Mutating a nanobody against a Candidatus Uhrbacteria plasmid stabilization protein

The target is a plasmid stabilization protein from Candidatus Uhrbacteria, possibly just one domain of it: MASRLAVAPLALRDTLAIARYIARDNPDAAVSFITALETTGHALAEMSEMGRRLAFQHPALHNVRHMRVSRAFSAYLIFYRPVHKGVEMIRVLHGARDFPSLFKTER

The starting nanobody, numbered sequentially along the chain: QVKLEESGGGLVQAGGSLRLSCAASERISNVLTMAWFRQAPGAEREFVAVIFWEGGDTYYADSVKGRFTISRDNAKVTVYLQMNNLKREDTAVYFCAVFSLSDEGGYPTFSRYWGQGTQVTVSS

All structures and binding changes here came from computer prediction, not measurement.

The first trial mutated the binder's Phe110 to Val in CDR3. The ring had rested against target Val7, Thr15, Leu37, Glu38 and Met89. There was reason to expect weaker binding than with the starting design. Valine reached only Val7, and binder Thr109 lost its hydrogen bond to the target's Leu5 backbone. The short side chain probably left this largely hydrophobic patch underfilled.

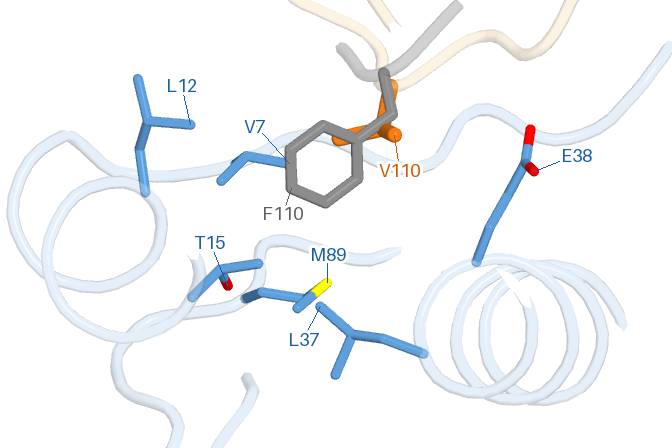
Phe110 to Val near target Val7, Leu37, Glu38 and Met89, with the old side chain gray, the new one orange and target residues blue. These views use one predicted model apiece and draw its polar contacts as dashes; a bond that most other predictions lack is treated as absent in the text.

Next came Tyr59 to Val in CDR2, where tyrosine lay against Ala23 and Pro27 on the target's helical surface. Put simply, the variant was predicted to stick far less tightly. The model could not place it reliably. Presumably valine was too short to cover what the flat ring had covered.

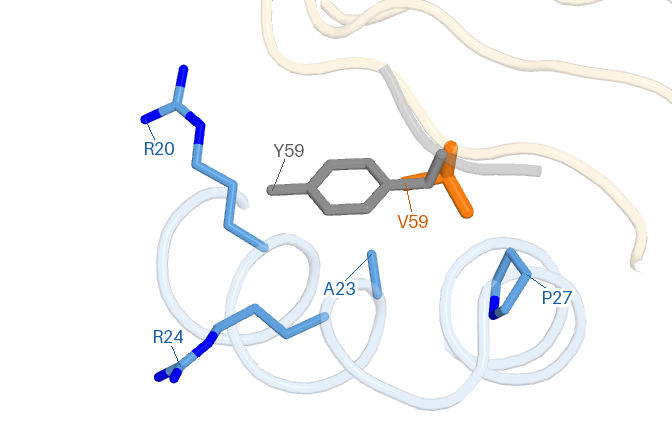
Tyr59 to Val beside target Arg20, Ala23, Arg24 and Pro27.

Another CDR2 trial took Glu54 to Trp. The glutamate's backbone had hydrogen-bonded to target Arg20. This one was flagged as probably much looser than the running best. No trustworthy complex emerged, and losing a side chain does not by itself explain losing a backbone bond. The added bulk or the missing negative charge may have mattered.

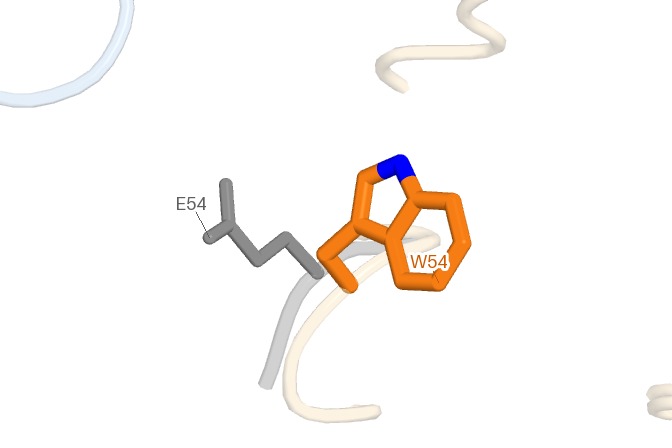
Glu54 to Trp, with no target residue near enough to draw.

Phe52 to Val replaced a CDR2 ring that sat against target Ala19 and Arg20. There was reason to expect much weaker binding. The binding mode became uncertain, perhaps because a small target residue like alanine leaves space that a larger partner must fill.

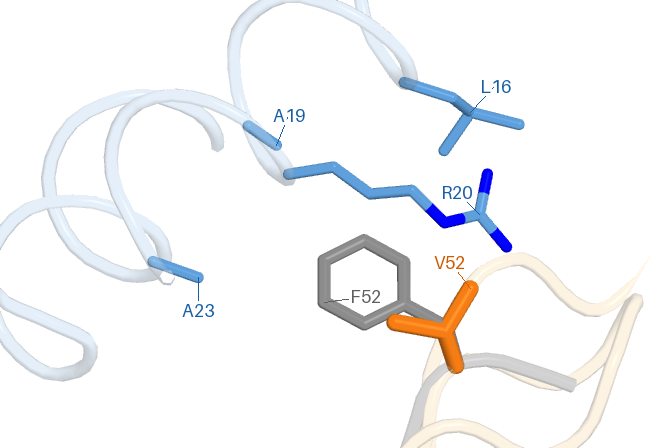
Phe52 to Val, overlaid on the earlier design's pose, near target Leu16, Ala19, Arg20 and Ala23.

In CDR3, Pro108 went to Tyr. The proline had formed a backbone-to-backbone hydrogen bond with Val7, on a target strand. In short, the model had this variant sticking more tightly, and it became the running best. The bond remained, and binder Phe99 gained a contact with target Glu38. The tyrosine ring had no evident partner, so relief from proline's backbone restrictions may have let the loop settle better.

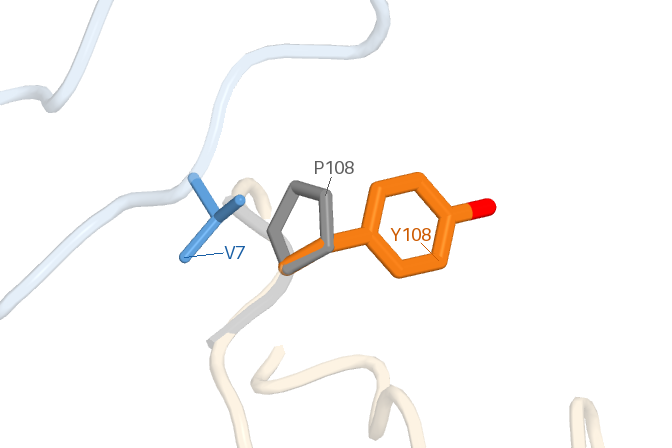
Pro108 to Tyr next to target Val7.

Asn30 to Ile changed a CDR1 residue with no consistent target contact. It came out as probably tighter than the running best and was carried forward. Isoleucine only grazed target Leu12. Elsewhere, binder Phe52 gained target Ala23, binder Phe99 traded target Glu38 for Val31, and binder Phe110 lost target Thr15. A hydrophobic residue may suit the vicinity of Leu12, but so faint a contact does not settle the cause.

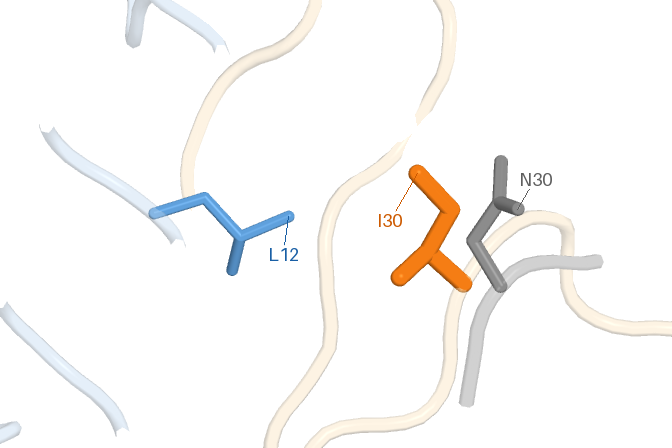
Asn30 to Ile near target Leu12.

Phe110 to Leu followed, with the ring now touching target Val7, Leu37, Glu38 and Met89. Weaker binding was the expectation. Leucine kept Val7 and Glu38 and made a backbone hydrogen bond with target Leu5, but missed Leu37 and Met89. Binder Tyr107 shifted from target Leu5 to Val83, while binder Tyr59 and Phe99 lost target Arg24 and Val31, respectively. Hydrophobicity without the ring's reach apparently was not enough.

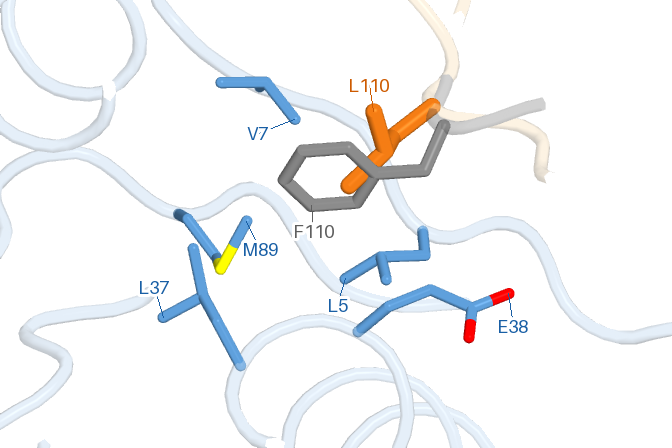
Phe110 to Leu among target Leu5, Val7, Leu37, Glu38 and Met89.

Glu54 to Asp shortened the residue whose backbone bonded to target Arg20. Simply put, it was predicted to stick about as before, so glutamate stayed. Aspartate formed a salt bridge with Arg20 in place of the backbone bond. Either acid seemed to suit this positively charged spot.

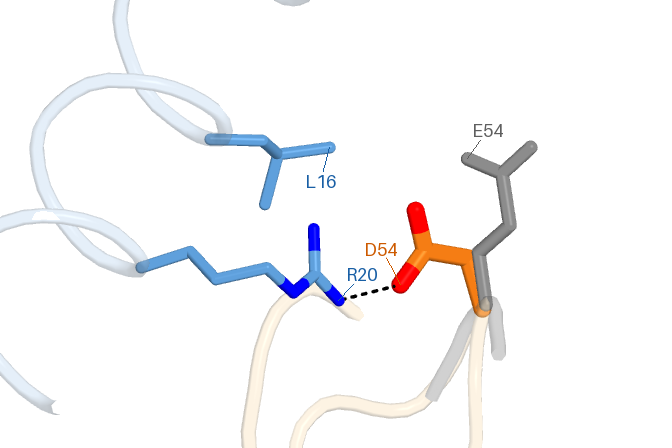
Glu54 to Asp near target Leu16 and Arg20.

Phe110 to Gly removed the side chain lying against target Val7, Leu37, Glu38 and Met89. The call was probably far looser than the running best. The model found no dependable arrangement for the pair. Glycine would leave the patch bare and make the loop more flexible, plausibly explaining a larger loss than with valine or leucine.

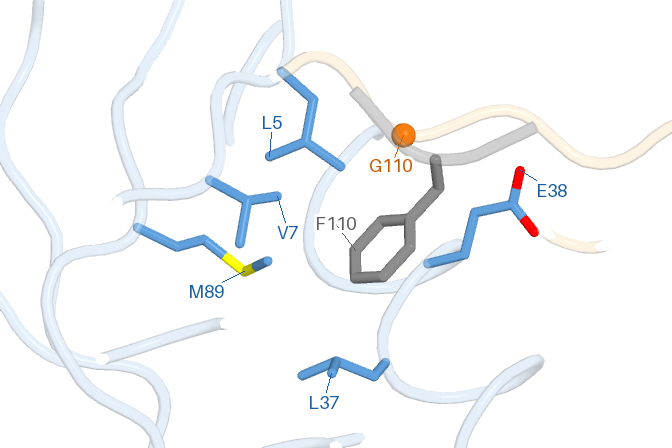
Phe110 to Gly with target Leu5, Val7, Leu37, Glu38 and Met89.

Next door, Thr109 went to Ala. The threonine had hydrogen-bonded to the backbone of target Leu5. There was reason to think this weakened binding. Alanine merely brushed Leu5, and binder Tyr107 lost its contact with that residue too. The threonine hydroxyl likely helped fasten CDR3 to the strand, which a methyl group cannot do.

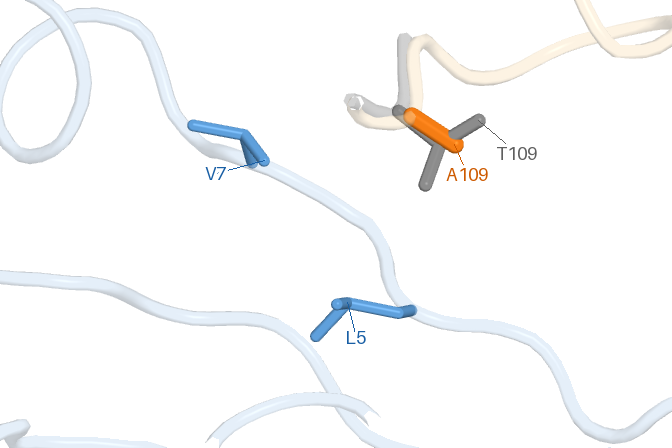
Thr109 to Ala beside target Leu5 and Val7.

Phe52 to Trp enlarged the ring that now met target Ala19, Arg20 and Ala23. Put plainly, the predicted grip was far weaker. No convincing bound structure resulted. Taken with the valine trial, this suggested a space sized for phenylalanine, with tryptophan too bulky.

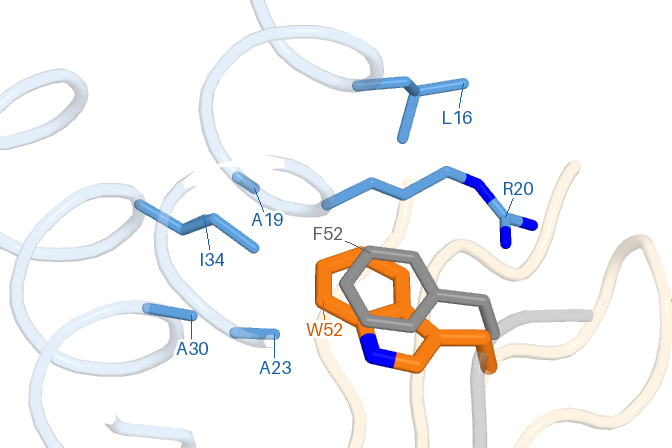
Phe52 to Trp near target Ala19, Arg20, Ala23, Ala30 and Ile34.

Back in CDR3, Phe99 went to Gln. The ring had been touching only target Val31. This was flagged as probably tighter, and it became the running best. Glutamine lay against target Ile34 and hydrogen-bonded to both the Val31 backbone and Thr35. Its amide apparently satisfied polar groups on the helix that a phenyl ring could not, while its carbon stem still offered a hydrophobic contact.

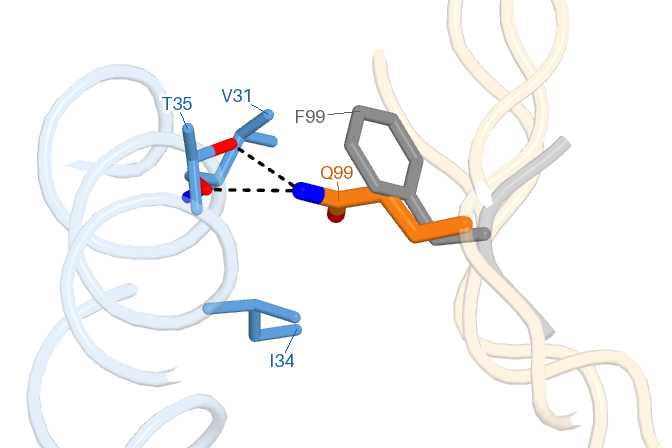
Phe99 to Gln against target Val31, Ile34 and Thr35.

Phe110 to Leu was then tried with Gln99 present, the ring still contacting target Val7, Leu37, Glu38 and Met89. Binding was again expected to weaken. This time leucine held Leu37 and Glu38 but missed Val7 and Met89. Binder Arg112 swapped its salt bridge to target Glu38 for a hydrogen bond and contact with Thr35, binder Leu32 gained target Leu12, and binder Tyr107 lost target Leu5. In both backgrounds, leucine seemed unable to span the whole patch.

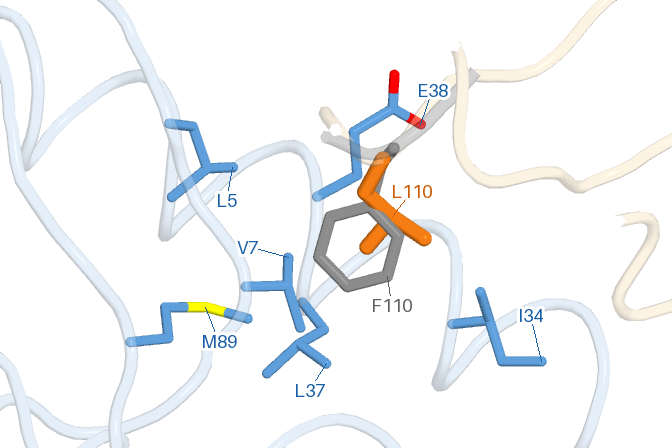
Phe110 to Leu in the Gln99 design, among target Val7, Leu37, Glu38 and Met89.

Leu32 to Ile altered a CDR1 residue resting on target Leu16. The modelled binder stuck about as tightly as before, and leucine was retained. Isoleucine touched target Leu12 instead, which looked like an even exchange of hydrophobic contacts.

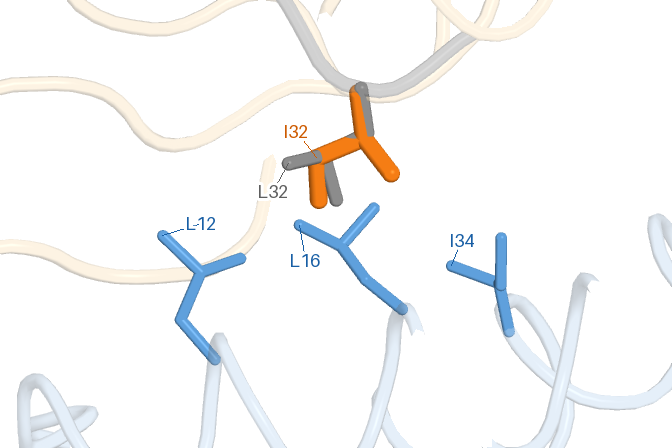
Leu32 to Ile near target Leu12, Leu16 and Ile34.

Gln99 to Leu replaced the residue that touched target Ile34 and hydrogen-bonded to Val31 and Thr35. It was marked as probably much looser than the running best. The model lost confidence in how the proteins met. Leucine cannot make those side-chain hydrogen bonds, but neither could the earlier phenylalanine, which still gave a defined complex, so leucine's branched shape may also have fitted poorly.

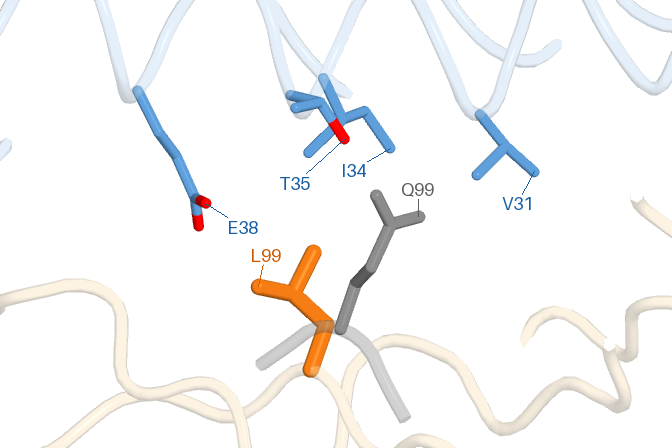
Gln99 to Leu near target Val31, Ile34, Thr35 and Glu38.

Tyr108 to Leu revisited the residue paired through its backbone with target Val7. There was reason to expect neither stronger nor weaker binding, and tyrosine stayed. Leucine made the same bond. That supported the idea that the earlier gain came from replacing proline more than from adding a ring.

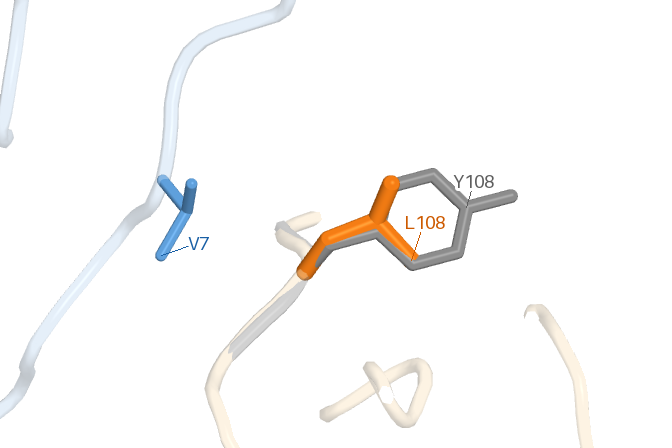
Tyr108 to Leu next to target Val7.

Tyr59 to Phe removed the hydroxyl from a ring lying against target Ala23, Arg24 and Pro27. In plain terms, the predicted hold was about the same, so the running best stood. Phenylalanine kept those contacts, suggesting that the ring did the work and the hydroxyl was dispensable.

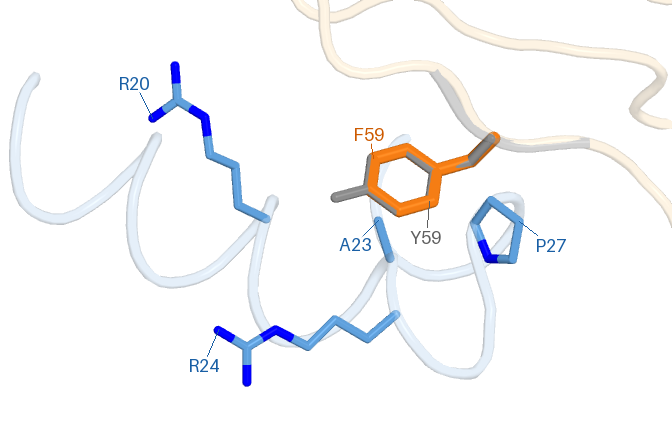
Tyr59 to Phe beside target Arg20, Ala23, Arg24 and Pro27.

The best design overall carried Asn30 to Ile, Phe99 to Gln and Pro108 to Tyr. It was predicted to bind far better than the start, with a confidently modelled interface.

Its sequence: QVKLEESGGGLVQAGGSLRLSCAASERISIVLTMAWFRQAPGAEREFVAVIFWEGGDTYYADSVKGRFTISRDNAKVTVYLQMNNLKREDTAVYFCAVQSLSDEGGYYTFSRYWGQGTQVTVSS

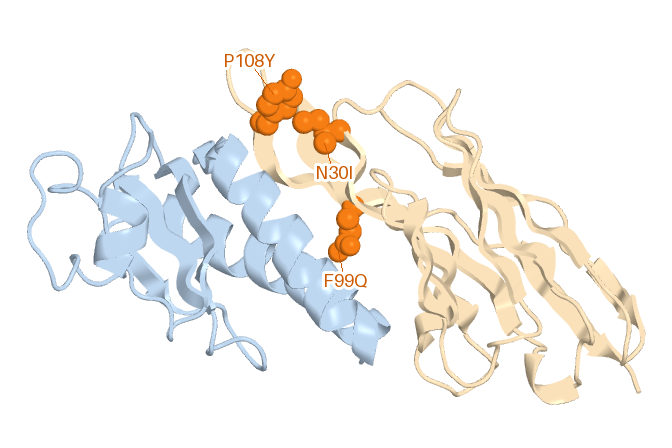
The whole final complex, with the target pale blue, the binder pale orange and side chains that differ from the start as orange spheres.

On the target's helical surface, the predictions favored phenylalanine at binder position 52 against Ala19, Arg20 and Ala23, and tyrosine or phenylalanine at 59 against Ala23, Arg24 and Pro27. They favored an acid at 54 near target Arg20, and glutamine at 99 to hydrogen-bond with target Val31 and Thr35. Leucine and isoleucine served equally at 32, and isoleucine beat asparagine at 30 for unclear reasons.

Along the target's strand, they favored tyrosine or leucine over proline at binder position 108, threonine at 109 to bond with Leu5, and phenylalanine at 110 to span Val7, Leu37, Glu38 and Met89. The final model also had salt bridges from binder Asp57 to target Arg20 and from binder Arg112 to target Glu38, plus contacts from binder Phe37, Phe47, Val50, Leu101 and Tyr107, none tested by mutation. The changes to avoid, by these predictions, were giving up the rings at 52, 59 or 110, putting tryptophan at 52 or 54, and removing the hydrogen-bonding side chains at 99 or 109.